Interviewer: The target is the Tol-pal system-associated acyl-CoA thioesterase from Alphaproteobacteria.

Target sequence: MKPHDFEWPVRVYYEDTDSGGVVYHSIYLNYLERARTEWLRSMGFDQSALARERGLVFAVSRIQVHFLAPARMDDALMITLTLAKQGGASLQLQQQIQRLSDSSVLIRADVRIAMLNGEFRPTRIPPDLLQQTF

Starting binder: GEVTVTFELKQGKVKVKVTVSVEKTEDGYLAIKVTLDASLFASAKEIKALYDAAFDNGIDDELKKRLGVDSLPFAAVSASSSS

Predicted structure:
Amino acid sequence: MKPHDFEWPVRVYYEDTDSGGVVYHSIYLNYLERARTEWLRSMGFDQSALARERGLVFAVSRIQVHFLAPARMDDALMITLTLAKQGGASLQLQQQIQRLSDSSVLIRADVRIAMLNGEFRPTRIPPDLLQQTF
Amino acid sequence: GEVTVTFELKQGKVKVKVTVSVEKTEDGYLAIKVTLDASLFASAKEIKALYDAAFDNGIDDELKKRLGVDSLPFAAVSASSSS
Repeated sequence: MKPHDFEWPVRVYYEDTDSGGVVYHSIYLNYLERARTEWLRSMGFDQSALARERGLVFAVSRIQVHFLAPARMDDALMITLTLAKQGGASLQLQQQIQRLSDSSVLIRADVRIAMLNGEFRPTRIPPDLLQQTF
Repeated sequence: GEVTVTFELKQGKVKVKVTVSVEKTEDGYLAIKVTLDASLFASAKEIKALYDAAFDNGIDDELKKRLGVDSLPFAAVSASSSS
């Protein structure tokens, strides 16, 4: 089994931290979302074009985050992503945030996203887009 | 075991259940997990906004009260430090 399908690097900046220099816990959601956005882009999902031209958007139905250790100012992080399950309208993703300096896992997350149509109801993910990287 | 607090928050049409669960590990540390369930699907921006709203409304204070602790060892939770 492969350890993950996608990686995206992030550097922690002061804007992400509290007064103690530790990343504020809701900021990790931003890091996770950036990696999901770039993963989808790498598979051909231009989300702006899909929304504008086809009325299709990805949205989150569930996210679960396990907080294992803090990230600090100036840490170099790697945000990983694995496609754990593919449905017709939904994707189940597993993500981690790892510190590159010591290889420690700081955050684990499980994320379910679904494709919605213009009525904001789940709709089939275009099959041609799902085939590019699997 | 596990101590759990759930807030339901909304912004516009979007409703999200925010659940924070805390469990003592065998090593004596606290393991923290946050789950967000959207009833009508939410953008990532809405998810973070409602996450932040749950903590602004004291979901962590309710956990500290139930656990009998002064702070939660969140990765980066500054509010539990009380400074």

Designer: Every structure and every shift in binding described here is predicted, not measured.

Interviewer: The first trial makes T35V and F55M in the starting binder, our template. What happens?

Designer: T35 touches target R62 and hydrogen-bonds to Q64, while F55 rests against target H25. The predicted effect is strongly negative. No reliable pose emerges. Losing either the threonine hydroxyl or the aromatic ring could be responsible.

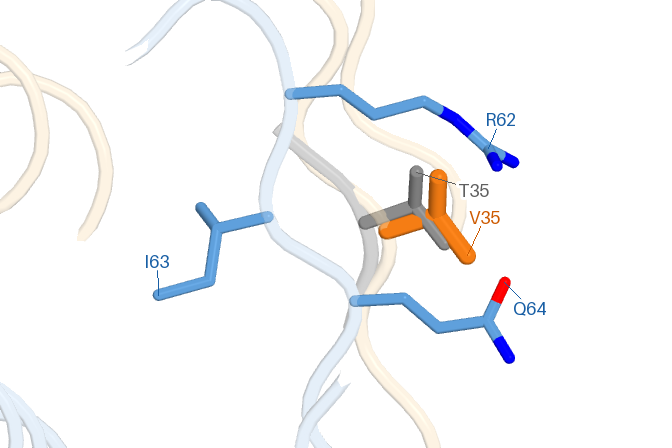
T35V beside target R62, I63 and Q64, with the old side chain gray, the new one orange and target residues blue. Dashes in these pictures mark polar contacts in a single prediction; the text goes by what most predictions agree on, which may be fewer bonds.

Interviewer: What about L36M with F55L?

Designer: L36 meets target I63 through both backbone and side chain, and F55 contacts target H25. The prediction is sharply negative. The binder cannot be placed with confidence. Both replacements are hydrophobic, so shape may matter beyond greasiness.

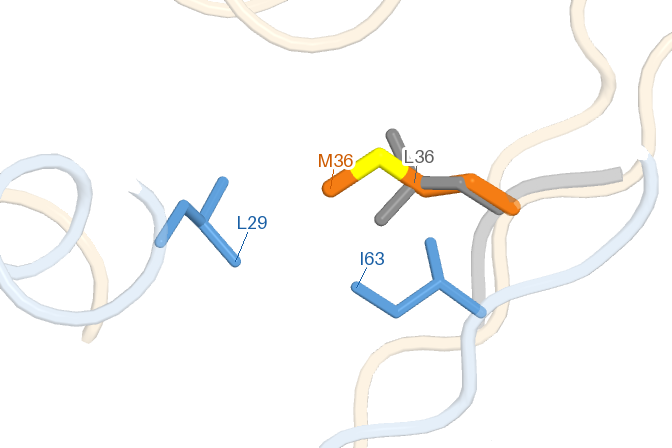
L36M with target L29 and I63.

Interviewer: And L36I with D52L?

Designer: L36 lies against target I63, and D52, in the first helix, hydrogen-bonds to target S26. This has a large negative predicted effect. Isoleucine keeps the I63 contacts, but L52 only leans on S26. The missing polar bond may contribute, though the changes are not separated.

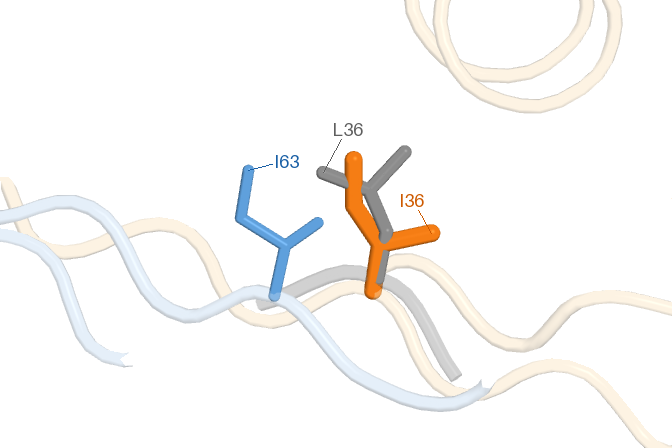
L36I beside target I63.

Interviewer: How do T35S, F55S and F74D fare?

Designer: T35 contacts target R62 and Q64, both phenylalanines touch target H25, and F74 also reaches target F67 from a loop. The predicted effect is heavily negative. There is no dependable pose, perhaps because small polar groups cannot replace the rings around H25.

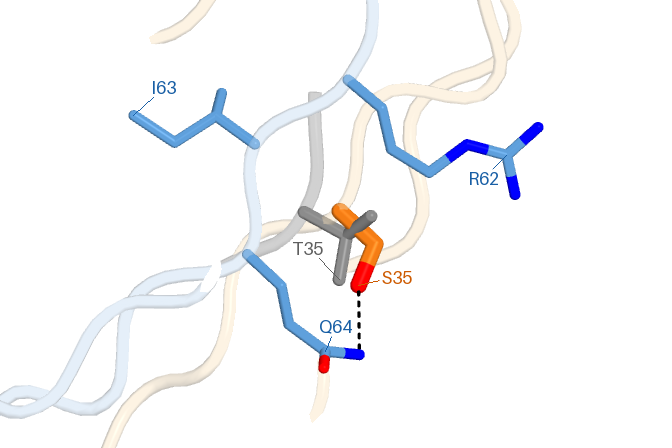
T35S with target R62, I63 and Q64.

Interviewer: Suppose the changes are Y51R and F74L?

Designer: Helical Y51 hydrogen-bonds to target H25 and sits against S26 and L29; F74 touches target H25 and F67. The prediction turns strongly negative. The binder's placement becomes uncertain. Arginine may suit this partly nonpolar patch poorly, but F74 loses its ring too.

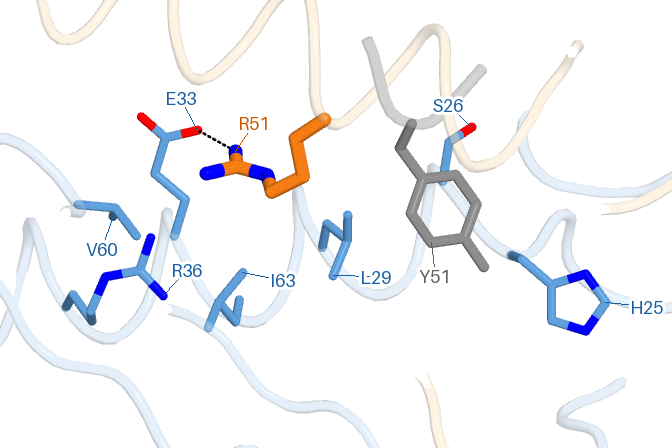
Y51R among target residues including H25, S26 and L29.

Interviewer: What comes of D37W and A76I?

Designer: D37 forms a salt bridge with target R62, while loop residue A76 grazes target P70. The predicted effect is very negative. W37 finds no lasting partner, I76 engages target H25, and binder A38 loses its backbone bond to target S61. Weakened strand pairing may outweigh the new loop contact.

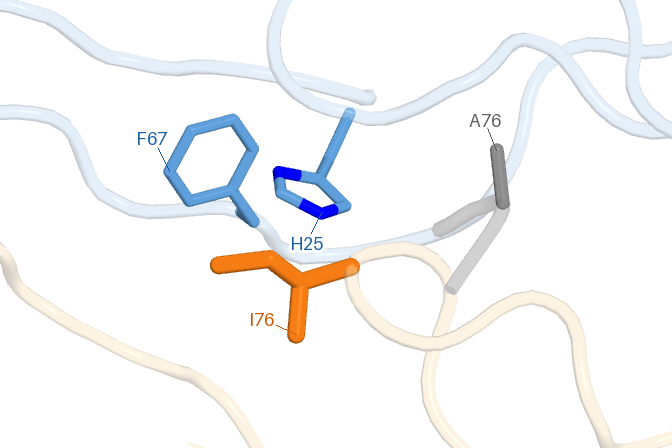
A76I near target H25 and F67, with the old binder overlaid on the new pose.

Interviewer: And I32L, K33M and D52T together?

Designer: On the binder's third strand, I32 pairs with target F67 and K33 touches target Q64 and H66. D52 bonds to target S26. The predicted effect is large and negative. L32 and M33 keep those contacts, but T52 scarcely reaches S26, which again suggests that hydrogen bond matters.

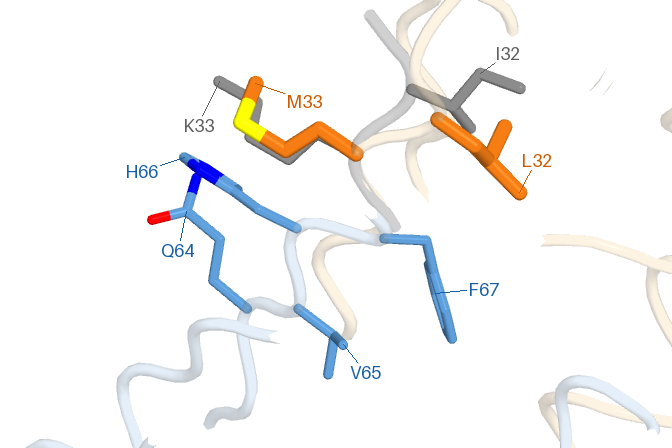
I32L and K33M along target Q64, V65, H66 and F67.

Interviewer: What do A44F, F74Y and S78G do?

Designer: A44 touches target E33, F74 touches target H25 and F67, and S78 has no stable partner. The prediction is negative. F44 adds target L29 and G78 brushes the target, but Y74 loses steady contact. That loss may offset the gain on the helix.

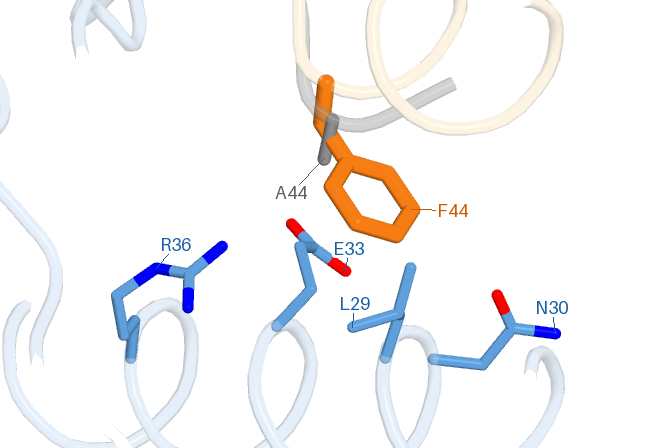
A44F with target L29, N30, E33 and R36.

Interviewer: How about K33Y, F41T and F74Y?

Designer: K33 meets target Q64 and H66, and F74 meets target H25 and F67. Loop residue F41 spreads across target A59, S61, A114, L116 and P122. The predicted effect comes out strongly negative. Y33 hydrogen-bonds to H66 but leaves Q64, T41 gains target V60 but loses A114 and P122, and Y74 leaves F67. Any of these could contribute.

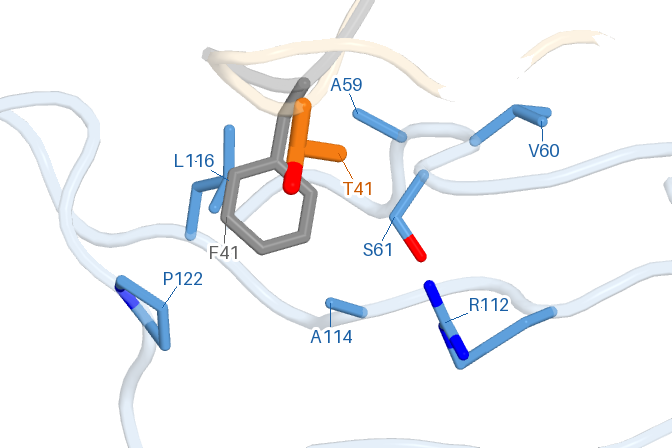
F41T among target residues including A59, S61, L116 and P122.

Interviewer: And F41R, F74M and V77L?

Designer: F41 covers that same patch, F74 spans target H25 and F67, and V77 has no regular contact. Here the prediction is steeply negative. R41 loses target P122, M74 loses H25, and L77 only skims the surface. A charge beside nonpolar residues, or the missing ring at 74, might explain it.

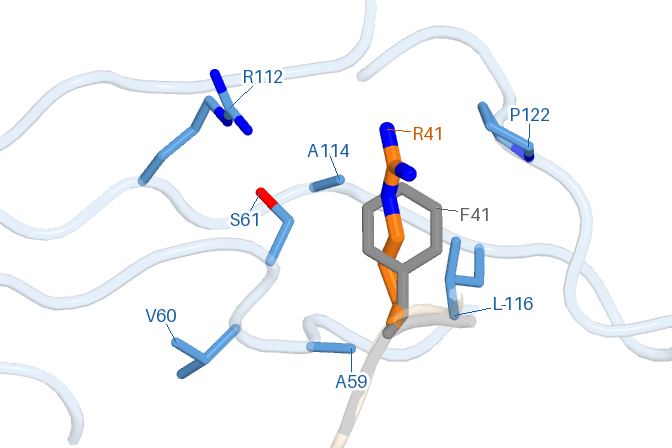
F41R near target A59, S61, A114, L116 and P122.

Interviewer: What follows from K48N and Y51L?

Designer: K48 stretches across target S26, I27, L29 and N30, while Y51 bonds to target H25. The predicted effect is deeply negative. No trustworthy pose remains. Shorter side chains plausibly fail to bridge the gap between binder and target helices.

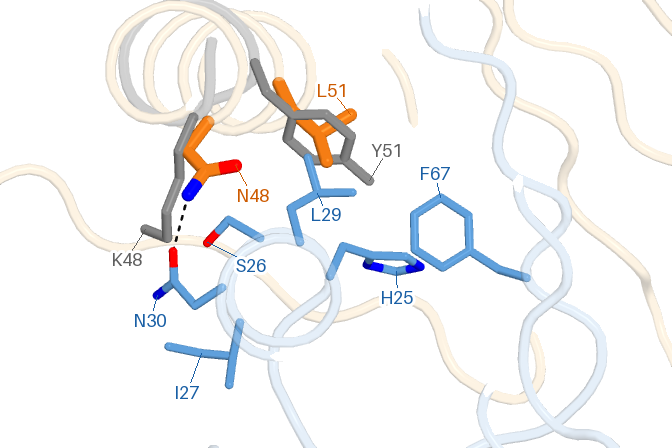
Y51L and K48N with target residues including H25, S26, L29 and N30.

Interviewer: What about F74P and V77M?

Designer: F74 rests on target H25 and F67, while V77 has no steady partner. The prediction is negative by a wide margin. P74 holds no contact, and M77 just grazes H25. Proline may both remove useful surface and reshape the loop.

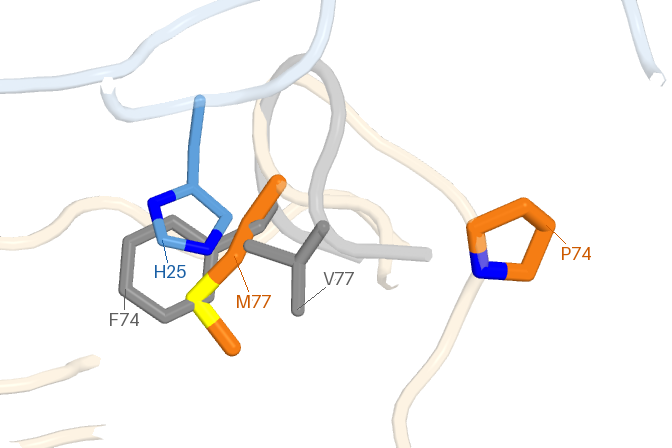
F74P and V77M near target H25, with the old binder superimposed on the new pose.

Interviewer: And A31L with D37E?

Designer: Both sit on the third strand, where A31 has no steady target contact and D37 makes its salt bridge to target R62. The predicted effect is positive, and this becomes the template. E37 keeps the bridge, and L31 still has no stable partner. The contacts do not explain the gain, though both new residues generally suit strands better.

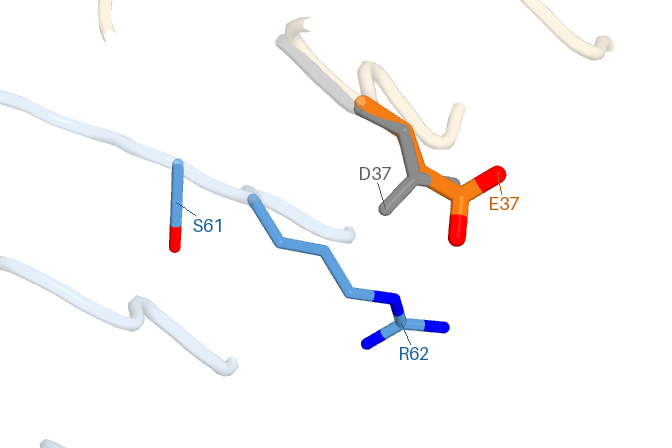
D37E beside target S61 and R62.

Interviewer: On that template, what do F41A, A42V and I47V give?

Designer: F41 covers the target patch around A59, L116 and P122. A42 makes a backbone bond to target V60, which helical I47 also touches. The prediction is positive, so all three join the template. A41 retains only target A59 and S61, binder L40 picks up P122, and both valines keep the V60 contacts, though E37 loses its salt bridge. The loop may settle better, but no single change can take the credit.

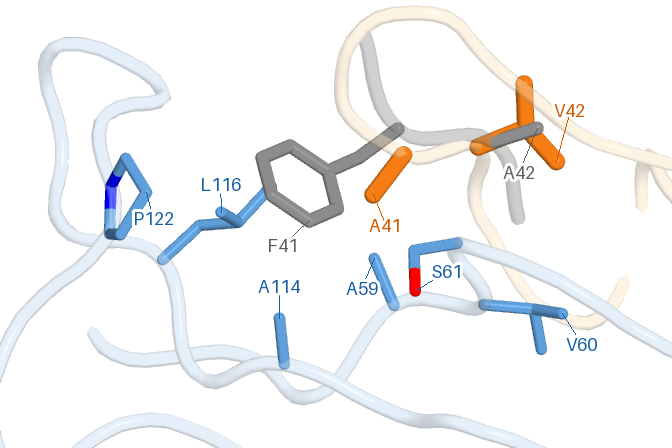
F41A and A42V with target residues including A59, V60, S61 and P122.

Interviewer: How do I32E, F55L and F74L compare?

Designer: I32 and F74 lie against target F67, and F55 and F74 against target H25. The predicted effect is negative. The pose shifts: E32 keeps only its backbone bond, L55 still touches H25, and L74 disengages as binder L31 moves onto H25 and F67. That arrangement probably covers the target's rings less well.

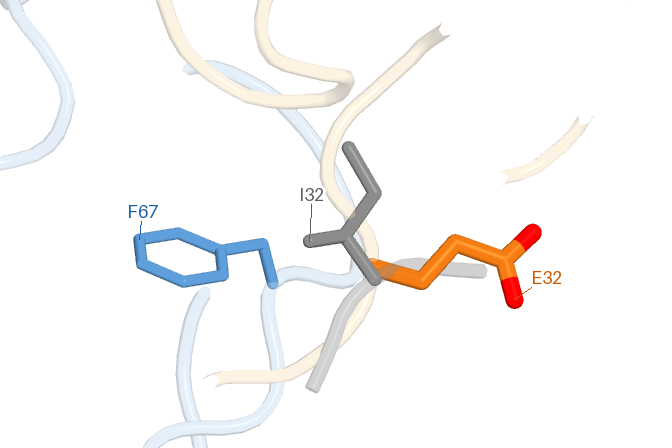
I32E beside target F67.

Interviewer: And S43A, K48M and A76T?

Designer: In this template, S43 grazes target A59, K48 touches target S26, I27 and N30, and A76 has no steady contact. The prediction is strongly negative. M48 retains only S26, while A43 and T76 make glancing contacts. Lysine's reach and charged tip may better suit this partly polar surface.

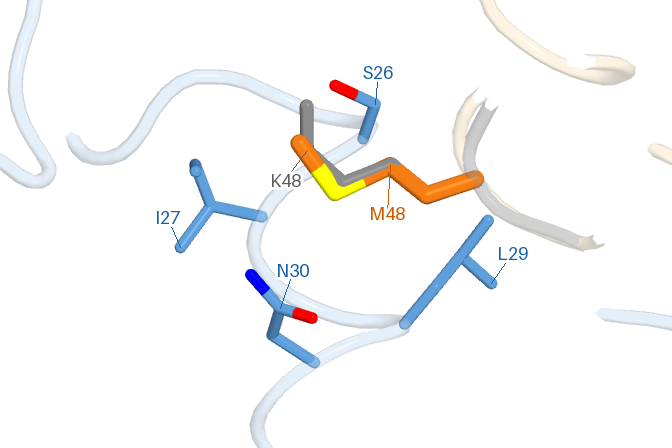
K48M with target S26, I27, L29 and N30.

Interviewer: Which design is best overall?

Designer: The template carrying A31L, D37E, F41A, A42V and I47V. Against the start, its predicted effect is strongly positive, and its interface is modelled confidently.

Final binder: GEVTVTFELKQGKVKVKVTVSVEKTEDGYLLIKVTLEASLAVSAKEVKALYDAAFDNGIDDELKKRLGVDSLPFAAVSASSSS

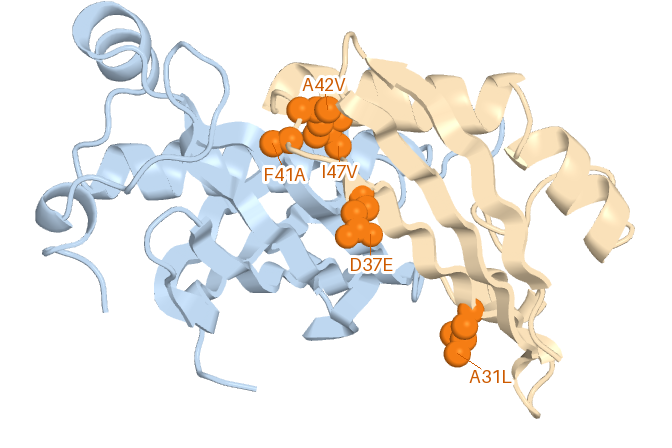
The whole final complex, with the target pale blue, the binder pale orange and side chains differing from the start as orange spheres.

Interviewer: So what does this target want from a binder?

Designer: The predictions favor backbone pairing along the target strand from V60 to F67, through binder positions 32, 34, 36, 38 and 42. They favor hydrophobic I32 and V34 against target F67, leucine at 36, threonine at 35 bonding to target Q64, and an acidic residue at 37 beside target R62, although the salt bridge itself appears dispensable. Position 41 can be small, at least alongside V42 and V47.

Around the target helix from H25 to N30, they favor the binder's long K48, hydrogen-bonding Y51 and D52, and aromatic F55 and F74. They discourage replacing these, or putting tryptophan at 37 or a charge at 32. Because every trial combines changes, each preference is an inference about which part of a combination matters.